# A nanobody interface on a bacterial oxidoreductase domain

## The starting design

The starting design is a nanobody that lays all three CDR loops against a largely helical surface of its target, a bacterial pyruvate/ketoisovalerate oxidoreductase catalytic domain-containing protein. None of these binders has been made or assayed, and all structures and outcomes are computed.

Target: MKKEIIFFGKGGQGLGVMGKILALSAILEGKEVSSSPSYGGEVTGGLSQSEVIVSDEKIDFPTVLEPDILIIFSQMAIPKTKNKIMIFYDPDLIDAGKLSKNHELIPVPATKMAMEISGERSIANMIMLGAVIAKTQMVKPESIIKIIHEELKGKNPELNEKAFMEGFRLR

Starting nanobody: QVQLVESGGGLVQVGGSLRLSCVVSGSIDFILLIGWYRQAPGKRREMVADITYGGIASYAGSVKGRFTISRDNAKKTSYLQMNNVKPEDTGVYYCRLFYLDDYWGQGTQVTVSS

Modelled complex:
């Protein structure tokens, strides 16, 4: 198995956190991982992305050229791809009518669910990650939960676990 | 090789209390979200309560304030404390473990008599 993932959006939407948790979870399972930190997510409203490769085999080329999976939180300047891919999107943030129908489009109401769970949008990234893991099974959900509790210690890991599990059970 | 075994069901009078247990055994070391579901005759199985590994519980509106879910991670066990039971609480209660594949117990009957 090899999966190339891009998390795309704006600074402040937790793209780096999503990428880090996925990468560390894959490492915990003994998989090969390449991870790039989020770029362009500077001061205000800038576009940002986080890139992760997860593989059962050695990664010869550590940069995502053609993603298998694209997770989007912003409509503007969405990366173009040559091949049919899987696109996870939040229908509160993305107009699906502007996405190519050649791709597999997976709506995840992460913002709406975040507001229902906690009244805060900040956990929408964990809800989205839950839906991605449920659909792709690229890592085990228990690996994600372990990493959430390690990496978000002191940042309400219990709520982030709840958010992840709510997204995971949408499947 | 994962098994879920419910116990503690039986006959209980309206307004009474009952405690259900679910023990998880087999080749599973880390128990994720665990939940209790129930099914009345002729109805769909419905969520009653669930609890995350970190201890956040959620409840169906019909049982909120009357039922309490808990878990003991070291014993791989979940408990459902049912207080002030009503006739509509009658049904088969199932334990569910959320994993890559869902696991269900065989169920335990709860019958509320008036």
């Amino acid at each position: 198995m090899k999966k190339e993932i891009i998390f795309f959006g704006k600074g402040g939407q937790g793209l780096g956190v999503m990428g880090k948790i996925l990468a560390l979870s894959a490492i915990l399972e003994g998989k090969e991982v390449s991870s790039s930190p989020s770029y362009g997510g500077e001061v205000t409203g800038g576009l940002s992305q986080s890139e992760v490769i997860v593989s059962d085999e050695k990664i010869d080329f550590p940069t995502v050229l053609e993603p298998d999976i694209l997770i989007i939180f912003s409509q503007m300047a969405i990366p173009k791809t040559k091949n049919k891919i899987m696109i996870f999107y939040d229908p509160d943030l993305i107009d699906a009518g502007k996405l190519s129908k050649n791709h597999e489009l997976i709506p995840v109401p992460a913002t709406k669910m975040a507001m229902e769970i906690s009244g805060e949008r900040s956990i929408a990234n964990m809800i989205m990650l839950g839906a991605v893991i449920a659909k792709t099974q690229m890592v085990k959900p228990e690996s994600i939960i372990k990493i959430i509790h390690e990496e978000l210690k002191g940042k309400n890991p219990e709520l982030n676990e709840k958010a992840f599990m709510e997204g995971f059970r949408l499947r | 090789q994962v098994q879920l075994v419910e116990s503690g069901g039986g006959l209980v009078q309206v307004g009474g209390s009952l405690r259900l247990s679910c023990v998880v055994s087999g080749s599973i070391d880390f128990i994720l979200l665990i939940g209790w579901y129930r099914q009345a005759p002729g109805k769909r199985r419905e969520m009653v309560a669930d609890i995350t590994y970190g201890g956040i519980a959620s409840y169906a509106g019909s049982v909120k304030g009357r039922f309490t879910i808990s878990r003991d991670n070291a014993k791989k066990t979940s408990y459902l404390q049912m207080n002030n039971v009503k006739p509509e609480d009658t049904g088969v209660y199932y334990c569910r473990l959320f994993y890559l594949d869902d696991y269900w117990g065989q169920g335990t009957q709860v019958t509320v008599s008036s």

Numbering runs sequentially along each chain rather than following an antibody scheme. CDR1 rests on the target's Pro141, Glu142, Ile145, Lys146 and Met165. CDR2 lies along target Glu158, Glu161 and Lys162, while CDR3 spans from Pro141 to Arg169 and Arg171. Each mutant derives from the current lead, initially this design, and is compared with it.

## The loops across the target helices

The predicted verdict on L32Y with D50W is strongly detrimental. The binder's Leu32 packs against target Pro141, Glu142 and Ile145, and its Asp50 forms salt bridges with target Lys162 and Arg169. Both replacements add bulk, and tryptophan also removes the charge. The mutant has no reliable pose, so neither explanation can be confirmed.

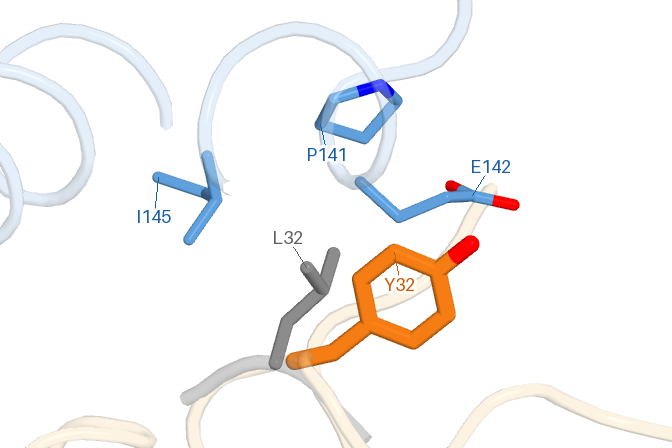
L32Y overlaid on the earlier pose near target Pro141, Glu142 and Ile145, with the old side chain gray, the new one orange and target residues blue. Throughout, dashed lines are the polar contacts of just the one model drawn; only those that persist from model to model count as bonds in the text.

The computed outcome for S58N with Y99F is a large loss. In the lead, binder Ser58 hydrogen-bonds to target Lys162, and binder Tyr99 to target Glu142. Asparagine changes the reach of one polar group and phenylalanine deletes the other, leaving no dependable placement.

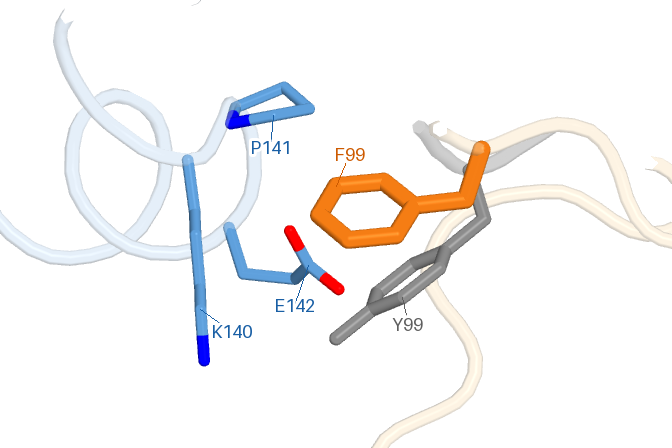
Y99F beside target Lys140, Pro141 and Glu142.

What F30L and F98P produce is weaker predicted binding. The binder's Phe30 covers target Glu142, Ile145 and Lys146, while its Phe98 lies against target Arg169. Leucine offers less surface and proline constrains the CDR3 backbone; either could underlie the uncertain pose.

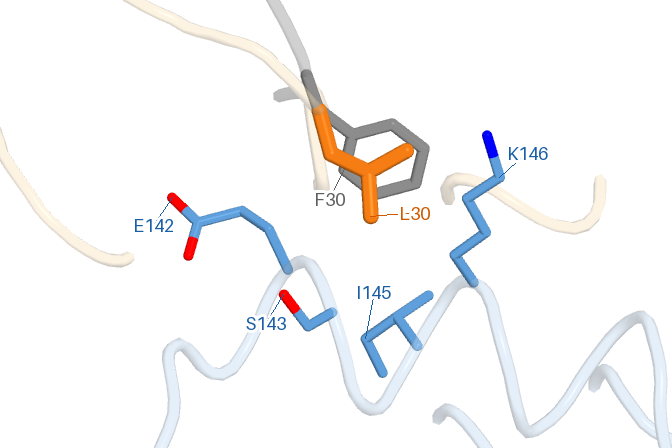
F30L beside target Glu142, Ser143, Ile145 and Lys146.

Were the binder to take on G54S and L100Y, the expected result would be a large improvement in binding. Ser54 keeps the glycine's backbone hydrogen bond to target Glu161, adds one from its side chain and touches target Glu158. Where Leu100 meets only target Pro141, Tyr100 also packs against Ala134, Gln137 and Phe168. It hydrogen-bonds to the backbone of target Val139 and makes a backbone hydrogen bond with Arg171. A ring tipped with a hydroxyl seems suited to this partly apolar hollow, although the two contributions cannot be separated. This mutant becomes the current lead.

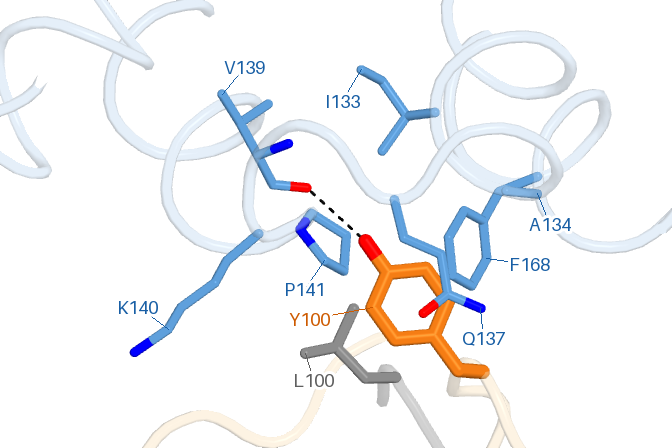
L100Y among target Ala134, Gln137, Val139, Pro141 and Phe168.

## The surface around target Lys162 and Arg169

Compared with the current lead, L32H with T52Q gives much looser predicted binding. Binder Leu32 now contacts target Pro141, Glu142 and Met165, and binder Thr52 packs against target Lys162. Histidine and glutamine may be too polar for these packing roles, but the mutant offers no trustworthy geometry to inspect.

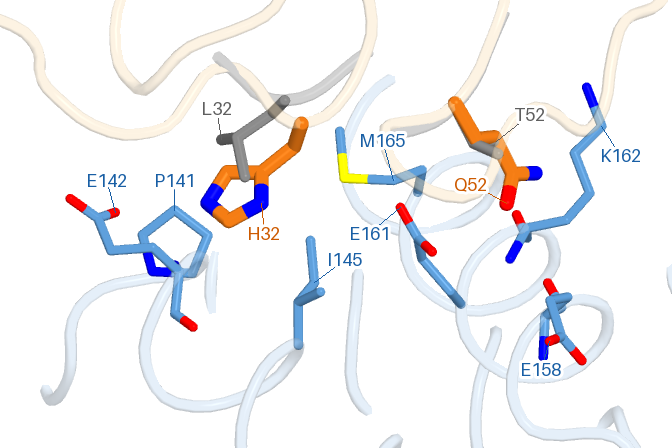
L32H and T52Q overlaid on the earlier pose near target Pro141, Glu142, Glu161, Lys162 and Met165.

For D50T with D102S, the modelled verdict is severely detrimental. The binder's Asp50 pairs with target Lys162 and Arg169, despite the nearby negative charge of target Glu166, and its Asp102 pairs with target Arg171. Neutral hydroxyls cannot replace these salt bridges, which plausibly explains why no firm pose emerges.

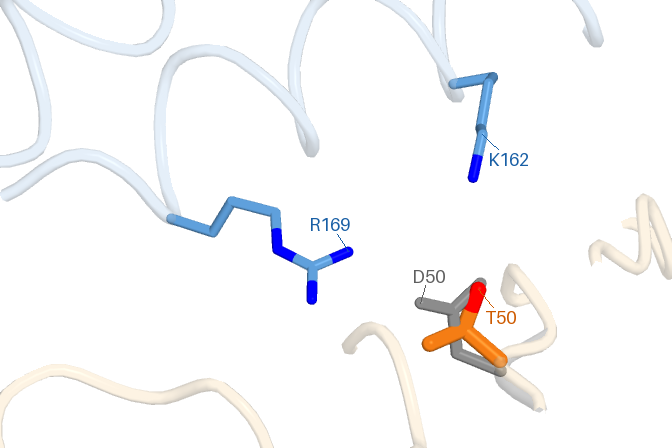
D50T overlaid on the earlier pose beside target Lys162 and Arg169.

The predicted outcome for F98E alone is a heavy loss. The binder's Phe98 packs against target Arg169, so glutamate might seem a natural partner, yet the complex is no longer placed with confidence. The position probably needs apolar contact with the arginine more than an opposite charge.

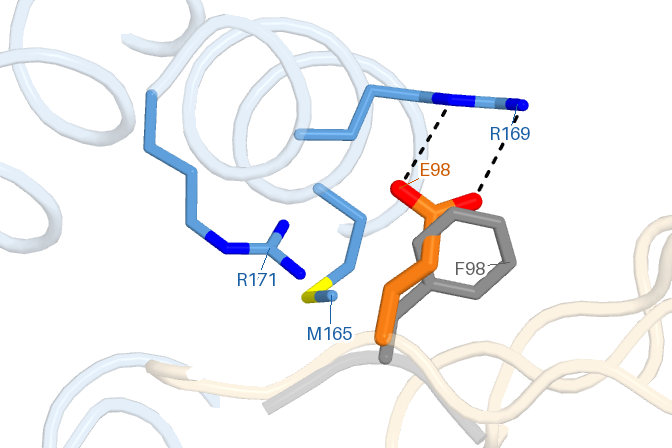
F98E near target Met165, Arg169 and Arg171.

L33W and D50T together produce much weaker computed binding. Binder Leu33 fits against target Met165 and Arg169, where tryptophan may be too large, and threonine again forfeits the salt bridges of binder Asp50. With the pose unresolved, the blame cannot be divided.

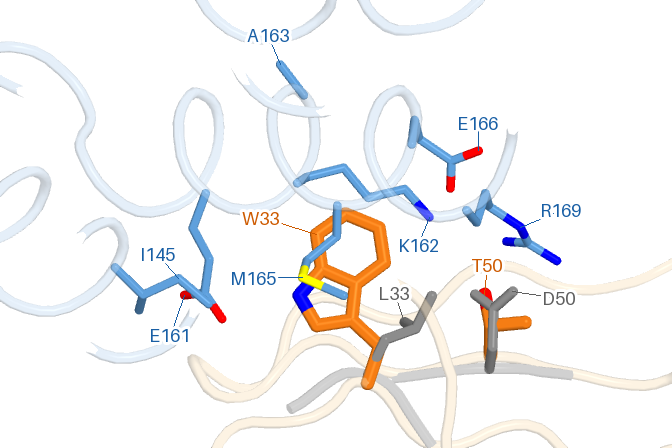
L33W and D50T overlaid on the earlier pose near target Lys162, Met165, Glu166 and Arg169.

## CDR3 and the neighbouring loops

Were the binder to adopt Y100L and D102M, a large loss of binding would be expected. Restoring leucine gives up the ring that reaches target Gln137 and Phe168 and the hydroxyl that bonds to target Val139. Methionine cannot maintain the salt bridge with target Arg171. CDR3 thus sheds two likely anchors, and no credible pose remains.

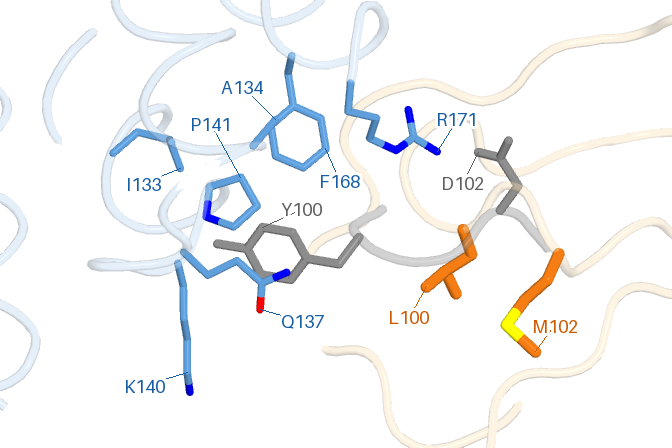
Y100L and D102M overlaid on the earlier pose near target Gln137, Pro141, Phe168 and Arg171.

Y53M with Y99N, set against the current lead, gives far looser modelled binding. Binder Tyr53 bonds to target Glu161 through its backbone, which methionine could in principle preserve. Binder Tyr99 packs on target Pro141 and Glu142, hydrogen-bonds to Glu142 and makes a backbone bond with Arg171. Asparagine may be too short to fill that role, though the pose is too uncertain to tell.

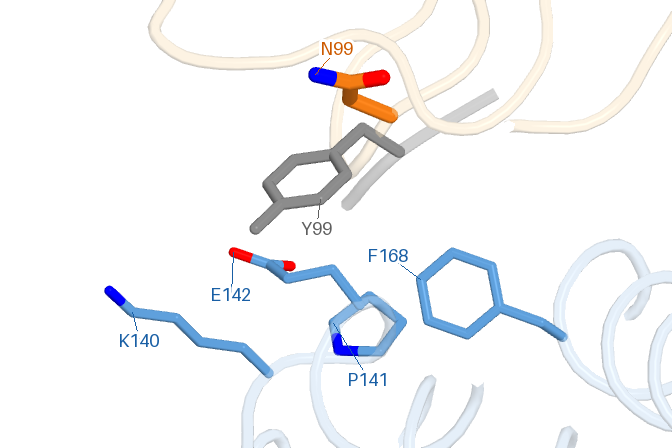
Y99N near target Lys140, Pro141, Glu142 and Phe168.

The predicted verdict on F98V is beneficial. Phenylalanine contacts only target Arg169, whereas the smaller valine packs against Met165, Phe168 and Arg169. Binder Tyr100 meanwhile loses touch with target Ala134. A compact apolar group apparently seats better here, while remaining uncharged, unlike glutamate, and leaving the backbone freer than proline does. Val98 is carried into the current lead.

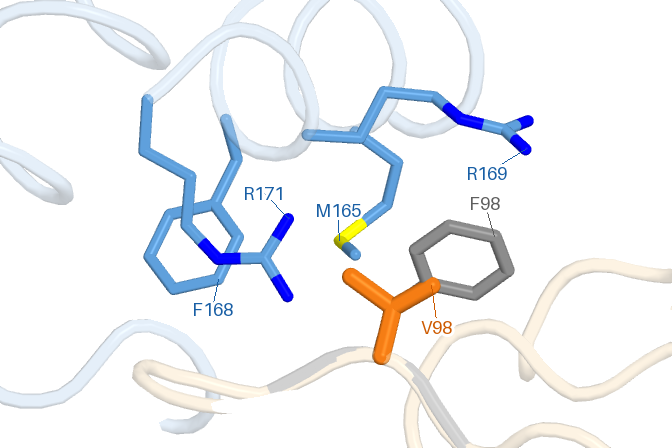
F98V near target Met165, Phe168, Arg169 and Arg171.

The computed outcome for I56W with Y100Q is a large loss. Trp56 retains the isoleucine's contacts with target Glu158 and Lys162 and adds Leu159, while binder Thr52 gains contact with target Glu161. Gln100, however, only grazes target Gln137 and Phe168, giving up the tyrosine's hydrogen bonds and its packing on Pro141. Binder Tyr99 also loses target Pro141 and its backbone bond to Arg171. The contacts suggest that a loosened CDR3 outweighs the added CDR2 surface, although neither substitution is isolated.

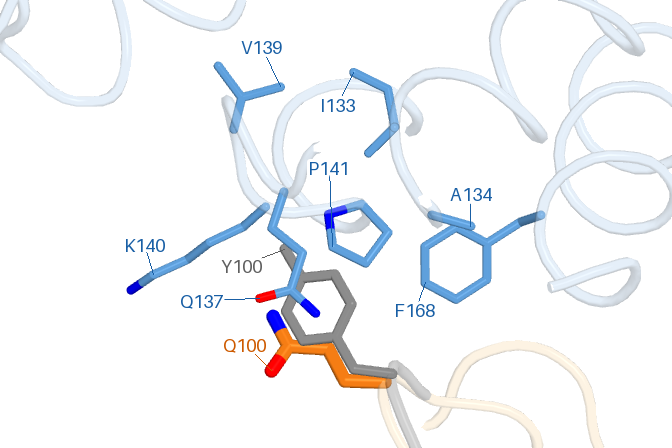
Y100Q among target Gln137, Val139, Pro141 and Phe168.

What Y99F produces by itself is much weaker predicted binding, with no reliable pose. The ring that packs against target Pro141 and Glu142 is retained, and only the hydroxyl is removed. This points to the hydrogen bond with Glu142 as important, and it could also account for the earlier result with S58N.

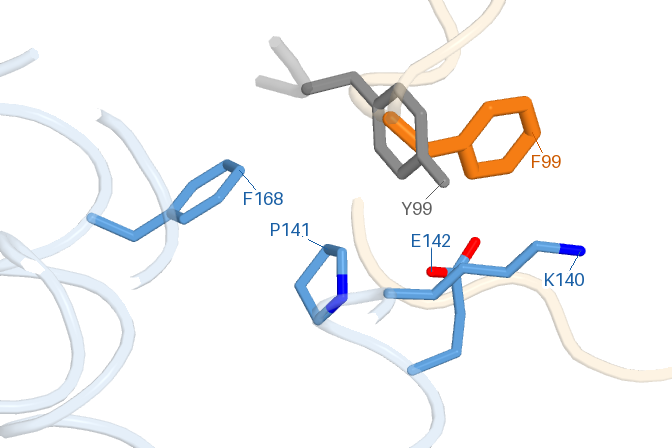
Y99F near target Lys140, Pro141, Glu142 and Phe168.

Introducing S54I and Y99R would bring a steep loss of predicted binding. Isoleucine cannot make the side-chain hydrogen bond of binder Ser54 to target Glu161. Arginine could in principle pair with target Glu142, but it lacks tyrosine's rigid ring and brings positive charge near target Lys140 and Arg171. These remain possibilities, since the mutant has no settled placement.

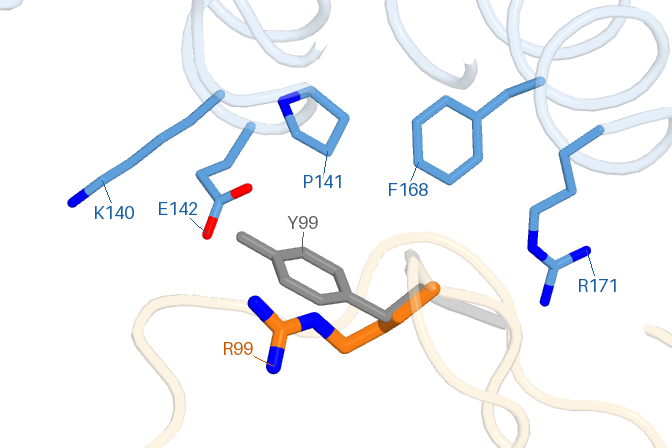
Y99R overlaid on the earlier pose near target Lys140, Pro141, Glu142 and Arg171.

## CDR1 and CDR2 around target Met165

L32P with T52I, compared with the current lead, produces tighter predicted binding. Pro32 releases the leucine's contacts with target Pro141 and Glu142 but keeps Met165. Ile52 extends the threonine's packing from target Lys162 to Glu161 and Met165, and binder Asp101 gains a backbone hydrogen bond with target Arg171. Isoleucine probably suits the methionine and the aliphatic stems of its charged neighbours, and proline may stiffen CDR1. Neither can be credited alone, and both are carried forward.

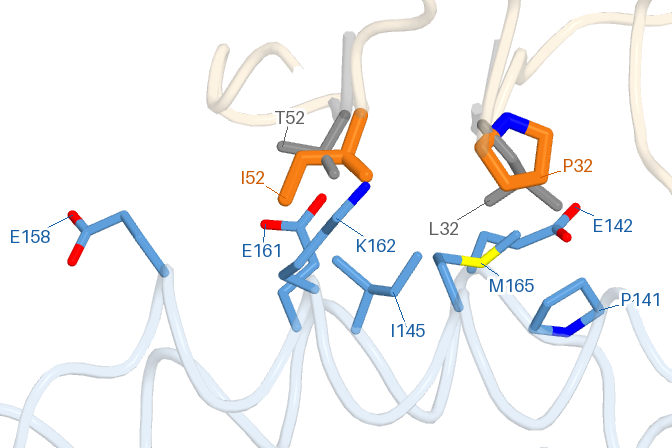
L32P and T52I near target Pro141, Glu142, Glu161, Lys162 and Met165.

## What the target asks of a binder

This last mutant is the best design overall, combining L32P, T52I, G54S, F98V and L100Y. Its interface is modelled with confidence, and its predicted binding is far better than that of the starting design.

Final nanobody: QVQLVESGGGLVQVGGSLRLSCVVSGSIDFIPLIGWYRQAPGKRREMVADIIYSGIASYAGSVKGRFTISRDNAKKTSYLQMNNVKPEDTGVYYCRLVYYDDYWGQGTQVTVSS

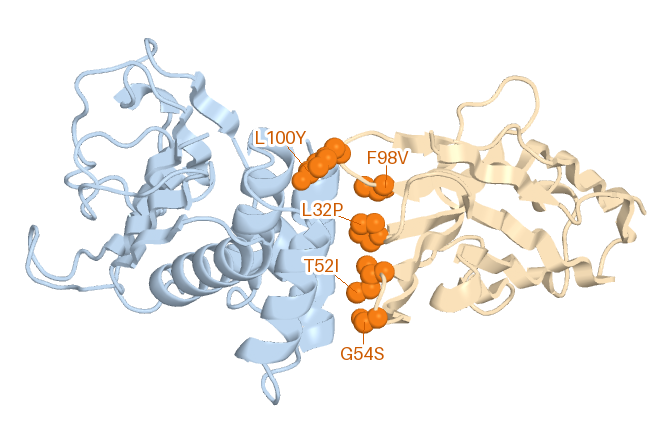
The final complex, with the target pale blue, the binder pale orange and side chains that differ from the start as orange spheres.

The predictions favor two tyrosines in CDR3: Tyr99, whose hydroxyl meets target Glu142, and Tyr100, which lies among target Gln137, Pro141 and Phe168 and bonds to Val139. They favor a compact apolar residue at binder position 98, against target Phe168 and Arg169. The evidence at positions 98 and 99 is the firmest, because it includes single substitutions.

Paired substitutions suggest apolar side chains of modest size at binder positions 32, 33 and 52 around target Met165, and a small hydrogen-bonding residue at 54 facing target Glu161. They also support keeping binder Asp50 opposite target Lys162 and Arg169, and binder Asp102 opposite target Arg171. The changes to avoid, on these predictions, are removing either CDR3 tyrosine, placing glutamate at 98, neutralizing those aspartates, and putting bulky or polar groups into the patch around target Met165.